Biochemist: The starting design is a nanobody against a winged helix-turn-helix transcriptional regulator from Amycolatopsis.

The target sequence is: MTNKPDDLLGYVYEWLADQLTERIKSGDLPPMAPLPAERNLAAAYGVSLGTARHATRVLRKRGLVITVRSKGTYVAPQEPDQQ

The nanobody sequence is: EVQLVESGGGLVQAGGSLRLSCAASGFTLSSADTTWYRQAPGKEREWVAAIESDGSTYYADSVKGRFTISRDNSKNTVYLQMNSLKPEDTAVYYCNVDKTVNGRVVKDYWGQGTQVTVSS

In silico complex, binder last:
Amino acid sequence: MTNKPDDLLGYVYEWLADQLTERIKSGDLPPMAPLPAERNLAAAYGVSLGTARHATRVLRKRGLVITVRSKGTYVAPQEPDQQ
Amino acid sequence: EVQLVESGGGLVQAGGSLRLSCAASGFTLSSADTTWYRQAPGKEREWVAAIESDGSTYYADSVKGRFTISRDNSKNTVYLQMNSLKPEDTAVYYCNVDKTVNGRVVKDYWGQGTQVTVSS
């Protein structure tokens, strides 16, 4: 479980978005893997529900996740021709 | 053509209130998530509040309990009610909407911003 650093200089939601971005890039969260529900994500990182929701929106704007209605949010698929 | 027009900014004393409006044309706000951001001189743009298409609202920790976001679908307008204003709330406030296709953000739209100045 990873908590916000005590000496964070920027916004908590950007920190969380960056944490999740690094996990996606490293393969800890592989393509098509589900993200935890926002409530569980908030608990895991020690942030408010609103912070977790906005961080997820940031990931979506970065193109790193997709939201499928009634199913949830998933790591976006890799493009096949990028092999 | 999609346009977002913010209004309602101004000069107010600390402890006061303002209501910002974000009126949309060419786009139906009830079909999208709408977000307020703010940017003070020399600082990065900061998320403030969001209202989702289903009406769910959520707030940055710095404004929770003081600001309320709402939407009037008949006027295609989103509001930000700002109470108990502090000098650190001074910023240009922007509304932003995301156009989503198949769960992906394909484009977003920004308004021009409205200045809020809170004097001590």

How does it sit?

Structural biologist: Numbering runs sequentially along each chain, with no antibody scheme. The binder's framework lays W47 against target Y13, G50 and H54, and CDR2 adds Y58 against target G50, R53 and H54. Binder D33, D98 and D108 form salt bridges in a basic helical patch around target R57 and K61. CDR3 also reaches a target strand at I66 and T67. All structures and effects here are computed predictions, and none has been confirmed by experiment.

Biochemist: The first candidate has V to Q at position 105, in CDR3. The valine rests against target R60 and K61. What happens?

Structural biologist: It is predicted to be strongly deleterious, and no reliable binding arrangement emerges. Arginine and lysine have long hydrocarbon stems, which probably suit a compact nonpolar neighbor better than a polar amide.

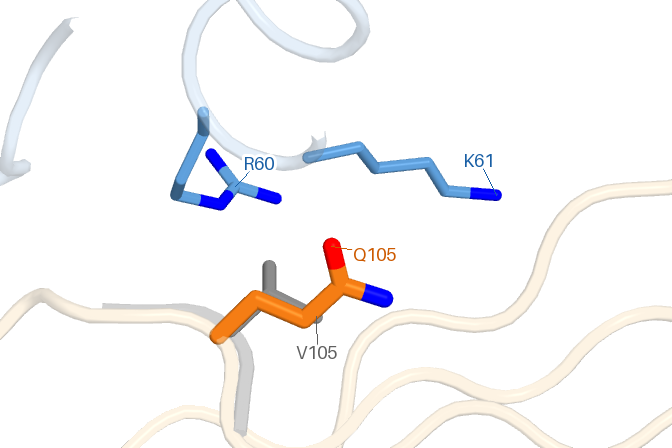
The close-up shows V to Q at position 105 near target R60 and K61, with the old side chain gray, the new one orange and target residues blue. These views use one predicted model apiece and draw its polar contacts as dashes; the text counts only contacts that most of the models share.

Biochemist: What about N to W at position 96? This CDR3 asparagine hydrogen-bonds to target K61.

Structural biologist: That comes out far behind in the prediction, with the placement uncertain. Tryptophan lacks the oxygen that accepts lysine's hydrogen bond, and may also be too bulky.

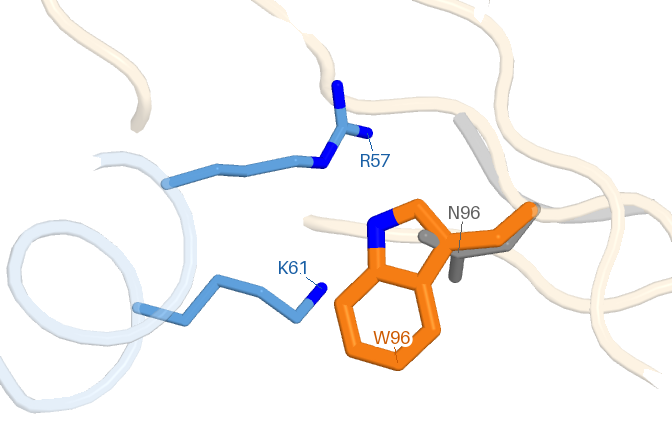
N to W at position 96 is overlaid on the earlier pose, near target R57 and K61.

Biochemist: And Y to M at position 59, in CDR2, where the tyrosine only grazes target G50?

Structural biologist: It is superior by the score and becomes the best design so far. Methionine makes no lasting target contact, but neighboring Y58 trades its packing on target G50 and H54 for a hydrogen bond to R53. The benefit may therefore be indirect.

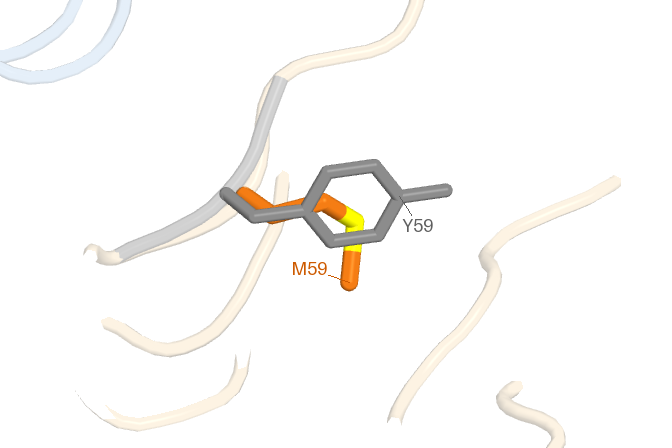
Y to M at position 59 is shown, with no target residue close enough to draw.

Biochemist: Next is T to R at position 34, a CDR1 residue without a consistent target contact.

Structural biologist: It is predicted to be neutral and is not kept. Arginine also stays off the target, and the shifts in contacts at binder D33 and Y58 have no evident net effect.

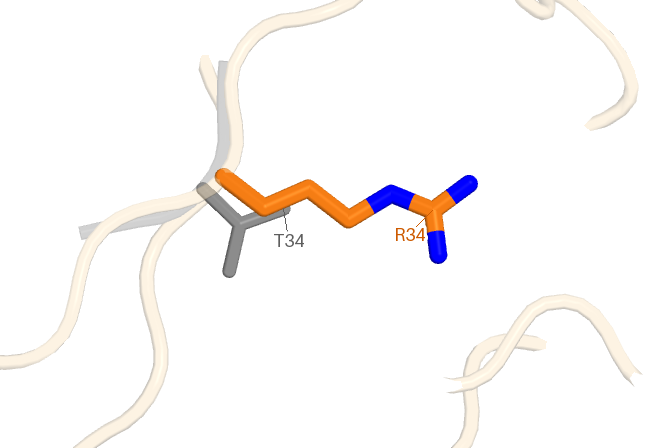
T to R at position 34 is shown, with no target residue in drawing range.

Biochemist: How does D to L at position 33 fare? In the best design so far, this CDR1 aspartate pairs with target R60.

Structural biologist: It is far inferior by the score, and the complex is not dependably placed. Leucine probably leaves the basic patch short of a countercharge.

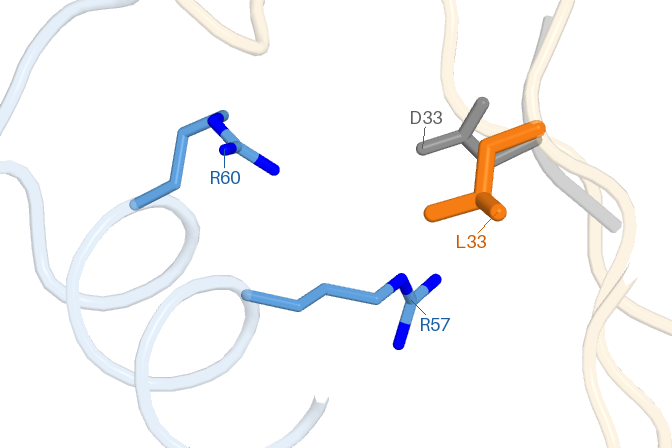
D to L at position 33 appears with target R57 and R60.

Biochemist: Then Y to N at position 58, where the tyrosine lies against target R53 and hydrogen-bonds to it?

Structural biologist: This is predicted to be beneficial and is carried forward. Asparagine packs against target G50 and R53 and hydrogen-bonds to the G50 backbone, while binder D61 gains a hydrogen bond to target T51. Glycine leaves the helix backbone accessible, plausibly favoring a short polar partner.

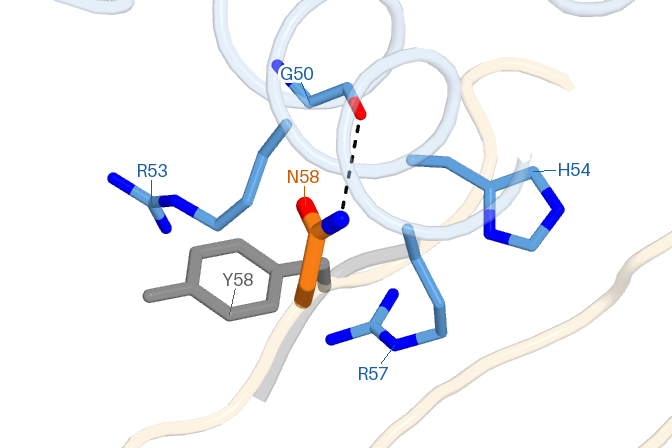
Y to N at position 58 appears with target G50, R53, H54 and R57.

Biochemist: Now take N to L at position 58, N to V at position 102 and R to K at position 104. N58 has that backbone bond, N102 has no regular partner, and R104 leans on target I66.

Structural biologist: Together they come out far behind, with no trustworthy pose. Leucine cannot make asparagine's hydrogen bond, but either CDR3 substitution could also be responsible.

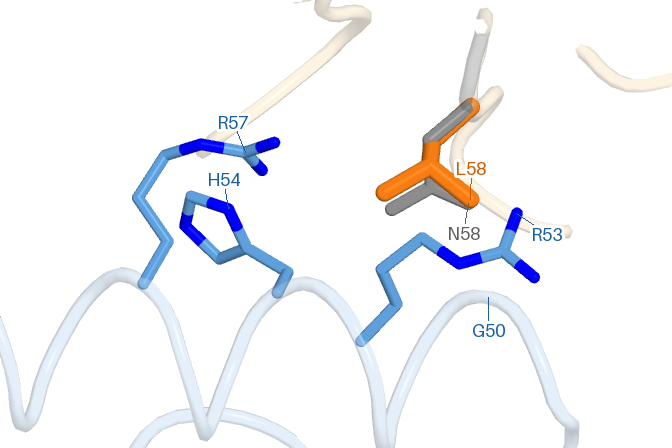
N to L at position 58 is overlaid on the earlier pose, near target G50, R53, H54 and R57.

Biochemist: What of T to I at position 35, in CDR1? The threonine now just brushes target R57.

Structural biologist: The prediction is neutral, so threonine stays. Isoleucine packs against target R57, and binder N58 leaves target G50 to hydrogen-bond with R57. Those gains and losses may cancel.

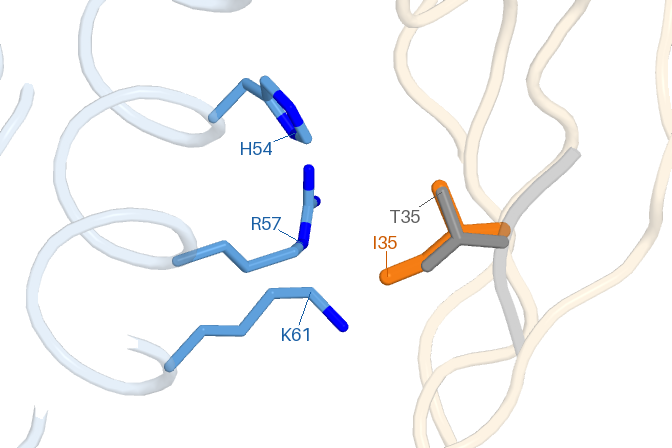
T to I at position 35 appears with target H54, R57 and K61.

Biochemist: Another candidate combines S to R at position 56, D to E at position 98 and V to R at position 101. Of these, only D98 holds the target, through packing and a salt bridge at K61.

Structural biologist: It comes out level and is set aside. E98 bridges to both target R57 and K61, and binder D108 regains a salt bridge with K61. R56 pairs with target E38 but also lies against the like-charged R53, which may offset the gains. R101 finds no stable partner.

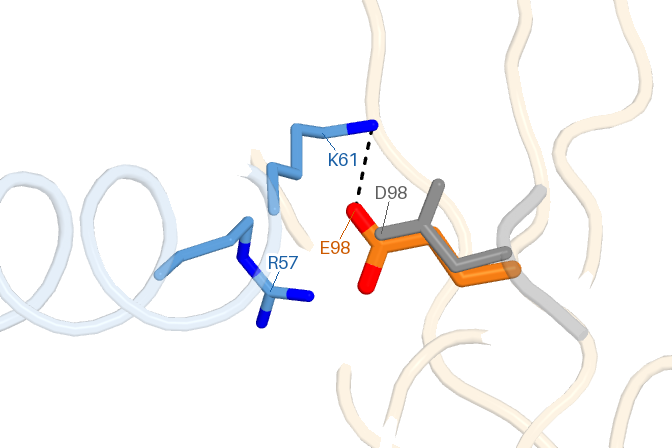
D to E at position 98 appears with target R57 and K61.

Biochemist: How about D to W at position 33, T to Q at position 35 and N to S at position 58? Here D33 pairs with target R57, T35 skims it, and N58 bonds to target G50.

Structural biologist: The set is predicted to be strongly deleterious and yields no convincing complex. Losing the aspartate is a plausible cause, though the effects cannot be separated.

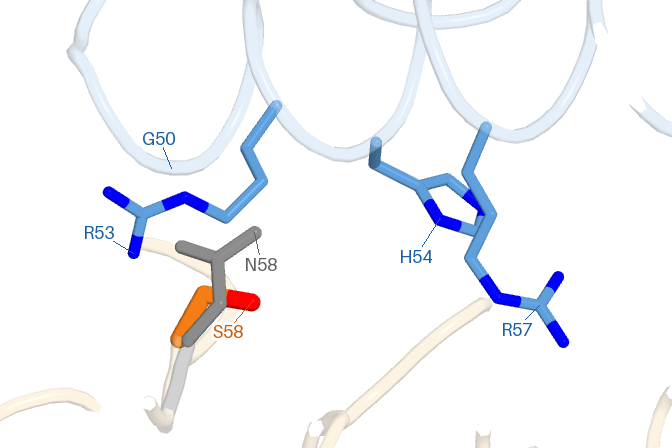
N to S at position 58 appears with target G50, R53, H54 and R57.

Biochemist: Suppose we take T to I at position 35, S to R at position 56 and D to E at position 98. T35 grazes target R57, S56 is free, and D98 holds target K61.

Structural biologist: That comes out ahead, and all three enter the best design so far. I35 packs against target R57, E98 packs and forms salt bridges with R57 and K61, and binder D108 pairs with K61. R56 merely sits near the like charge of target R53. Glutamate's reach and isoleucine's packing may complement each other, but no single substitution can take the credit.

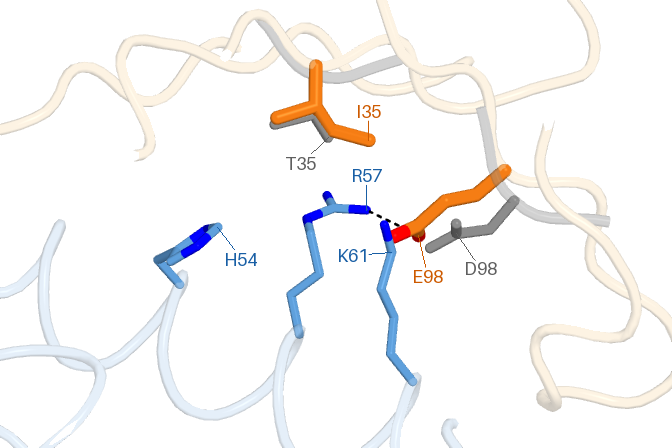
D to E at position 98 and T to I at position 35 appear with target H54, R57 and K61.

Biochemist: What about D to Y at position 33? The aspartate now packs against target R57 as well as pairing with it.

Structural biologist: It is inferior by the score. Tyrosine keeps the packing without the salt bridge, and binder I35, Y37 and W47 each lose some packing. A ring apparently cannot make up for the charge.

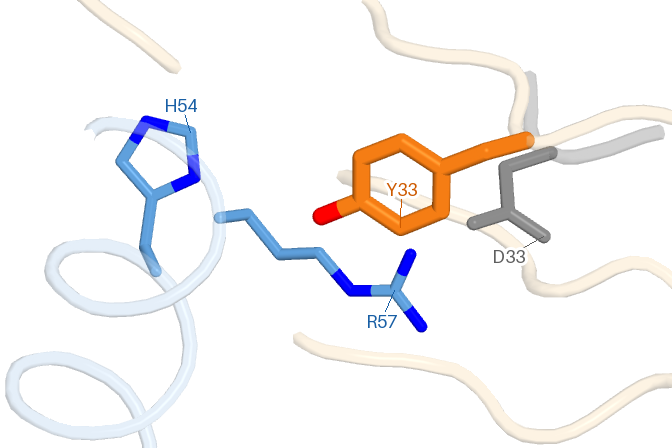
D to Y at position 33 appears with target H54 and R57.

Biochemist: In CDR3, consider G to D at position 103, R to P at position 104 and V to L at position 105. G103 makes a backbone-to-backbone hydrogen bond with target T67, R104 rests on target I66, and V105 on target R60.

Structural biologist: They come out far behind. P104 still meets target I66, but D103 loses the backbone bond and L105 loses R60. Binder D33, N58 and E98 also shed contacts. Replacing flexible glycine and adding rigid proline may reshape the loop, though the blame cannot be assigned.

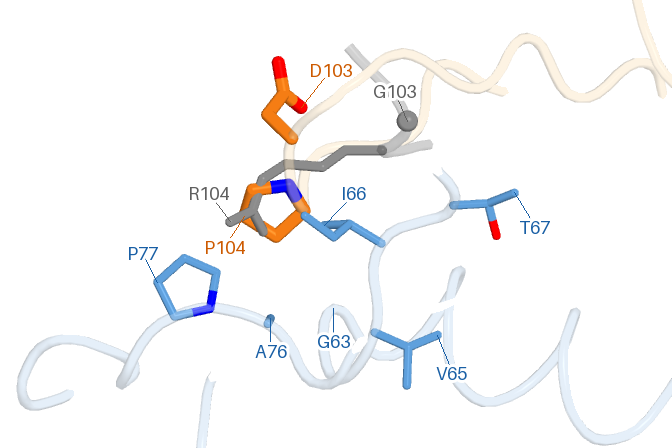
R to P at position 104 and G to D at position 103 appear with target G63, V65, I66, T67, A76 and P77.

Biochemist: And E to Y at position 98, where glutamate bridges target R57 and K61?

Structural biologist: That is predicted to be strongly deleterious. Tyrosine packs against target K61 and hydrogen-bonds to R60, but these contacts seem a poor exchange for the salt bridges.

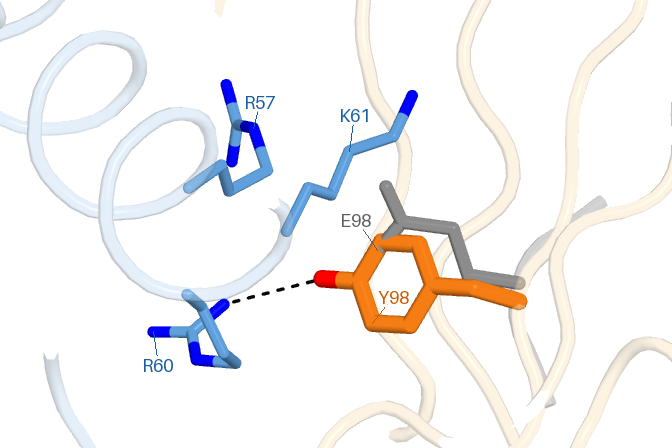
E to Y at position 98 appears with target R57, R60 and K61.

Biochemist: What does D to L at position 108 do? This CDR3 aspartate also pairs with target K61.

Structural biologist: It is far inferior by the score, leaving the docking uncertain. The lysine apparently favors this acidic partner even with binder E98 present.

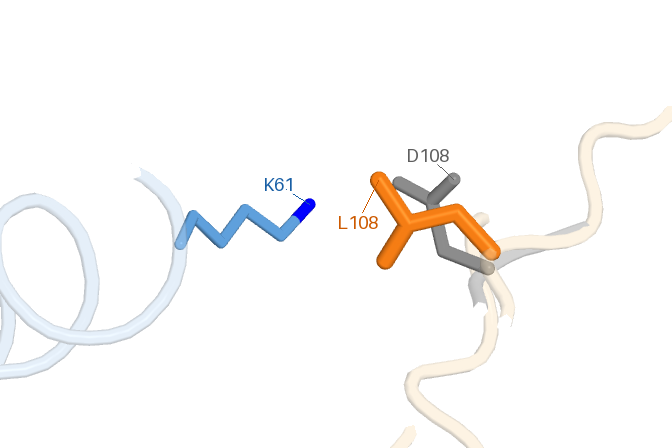
D to L at position 108 is overlaid on the earlier pose, near target K61.

Biochemist: Now A to G at position 32, N to D at position 58 and E to D at position 98. A32, in CDR1, is off the target, N58 bonds to target G50, and E98 spans target R57 and K61.

Structural biologist: This candidate comes out far behind. G32 stays out of contact. D58 gains salt bridges to target R53 and R57 but loses G50, D98 reaches only K61, and binder D33, I35 and D108 lose contacts. The culprit is unclear, but new salt bridges evidently do not guarantee a gain.

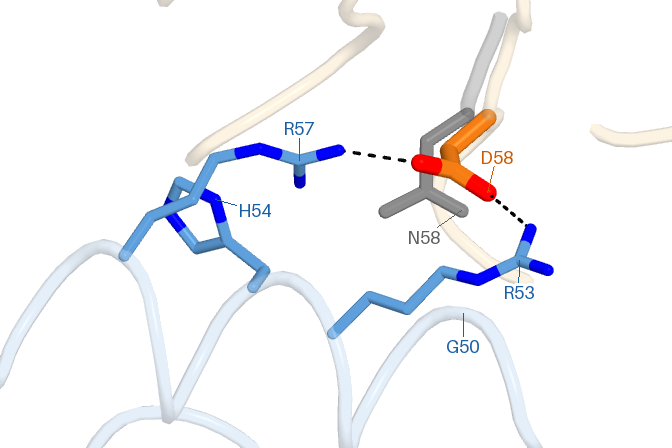
N to D at position 58 appears with target G50, R53, H54 and R57.

Biochemist: What about N to Y at position 58 alone, restoring the original residue where asparagine meets target G50 and R53?

Structural biologist: It is far inferior by the score. Tyrosine packs against target R53 and H54 and hydrogen-bonds to R57, but gives up G50. This supports the idea that the backbone bond matters, though it does not explain why the gap is larger than in the earlier comparison.

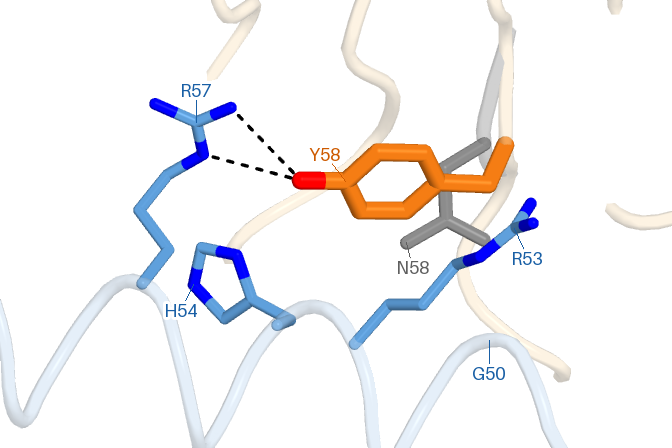
N to Y at position 58 appears with target G50, R53, H54 and R57.

Biochemist: And D to G at position 33, where aspartate both packs and pairs with target R57?

Structural biologist: The prediction is strongly deleterious, with no credible pose. Glycine offers neither charge nor side-chain packing. Since leucine and tyrosine also fall behind, charge is the likely common factor.

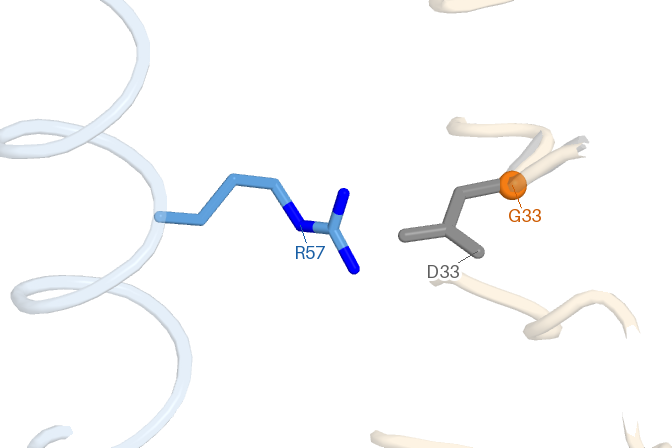
D to G at position 33 is overlaid on the earlier pose, near target R57.

Biochemist: Consider D to P at position 33, E to W at position 52 and T to H at position 57. D33 and CDR2's E52 both pair with target R57, while binder T57 grazes target R53.

Structural biologist: They come out far behind, and the placement is unreliable. Stripping acidic partners from target R57 is a likely reason, although proline and the added bulk could contribute.

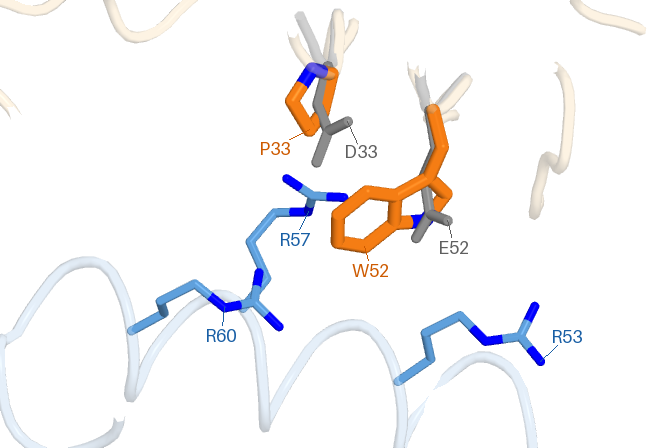
E to W at position 52 and D to P at position 33 are overlaid on the earlier pose, near target R53, R57 and R60.

Biochemist: Which design is best overall?

Structural biologist: The one carrying I35, R56, N58, M59 and E98. It is far superior to the start by the score, and its interface is predicted with confidence.

Its sequence is: EVQLVESGGGLVQAGGSLRLSCAASGFTLSSADTIWYRQAPGKEREWVAAIESDGRTNMADSVKGRFTISRDNSKNTVYLQMNSLKPEDTAVYYCNVEKTVNGRVVKDYWGQGTQVTVSS

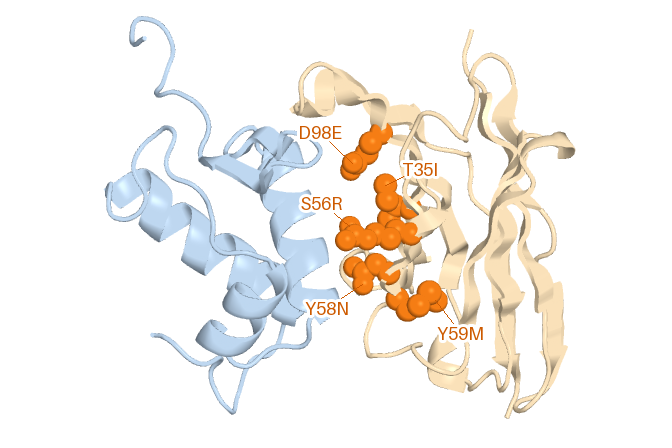
The whole final complex shows the target in pale blue, the binder in pale orange and the side chains that differ from the start as orange spheres.

Biochemist: So what does this target want from a binder?

Structural biologist: The predictions favor acidic side chains around target R57 and K61, namely binder D33, E98 and D108, with E52 also pairing with R57 but not examined alone. They favor a small amide at binder position 58, by the target's G50 backbone, and another at 96, by K61. Compact nonpolar packing suits position 105 against target R60, and isoleucine fits at 35 against R57, though it is neutral alone. Methionine is preferred to tyrosine at 59, perhaps indirectly.

Binder G103 and R104 hold the target strand, while framework Y37, E44, E46, W47 and D61 cover target Y11, Y13, S48, G50, T51 and H54. None of these is varied alone, so their individual importance is unknown.

The predictions argue against uncharged replacements at binder positions 33, 98 and 108, large rings at 58 and 96, glutamine at 105, and remodeling 103 through 105 together.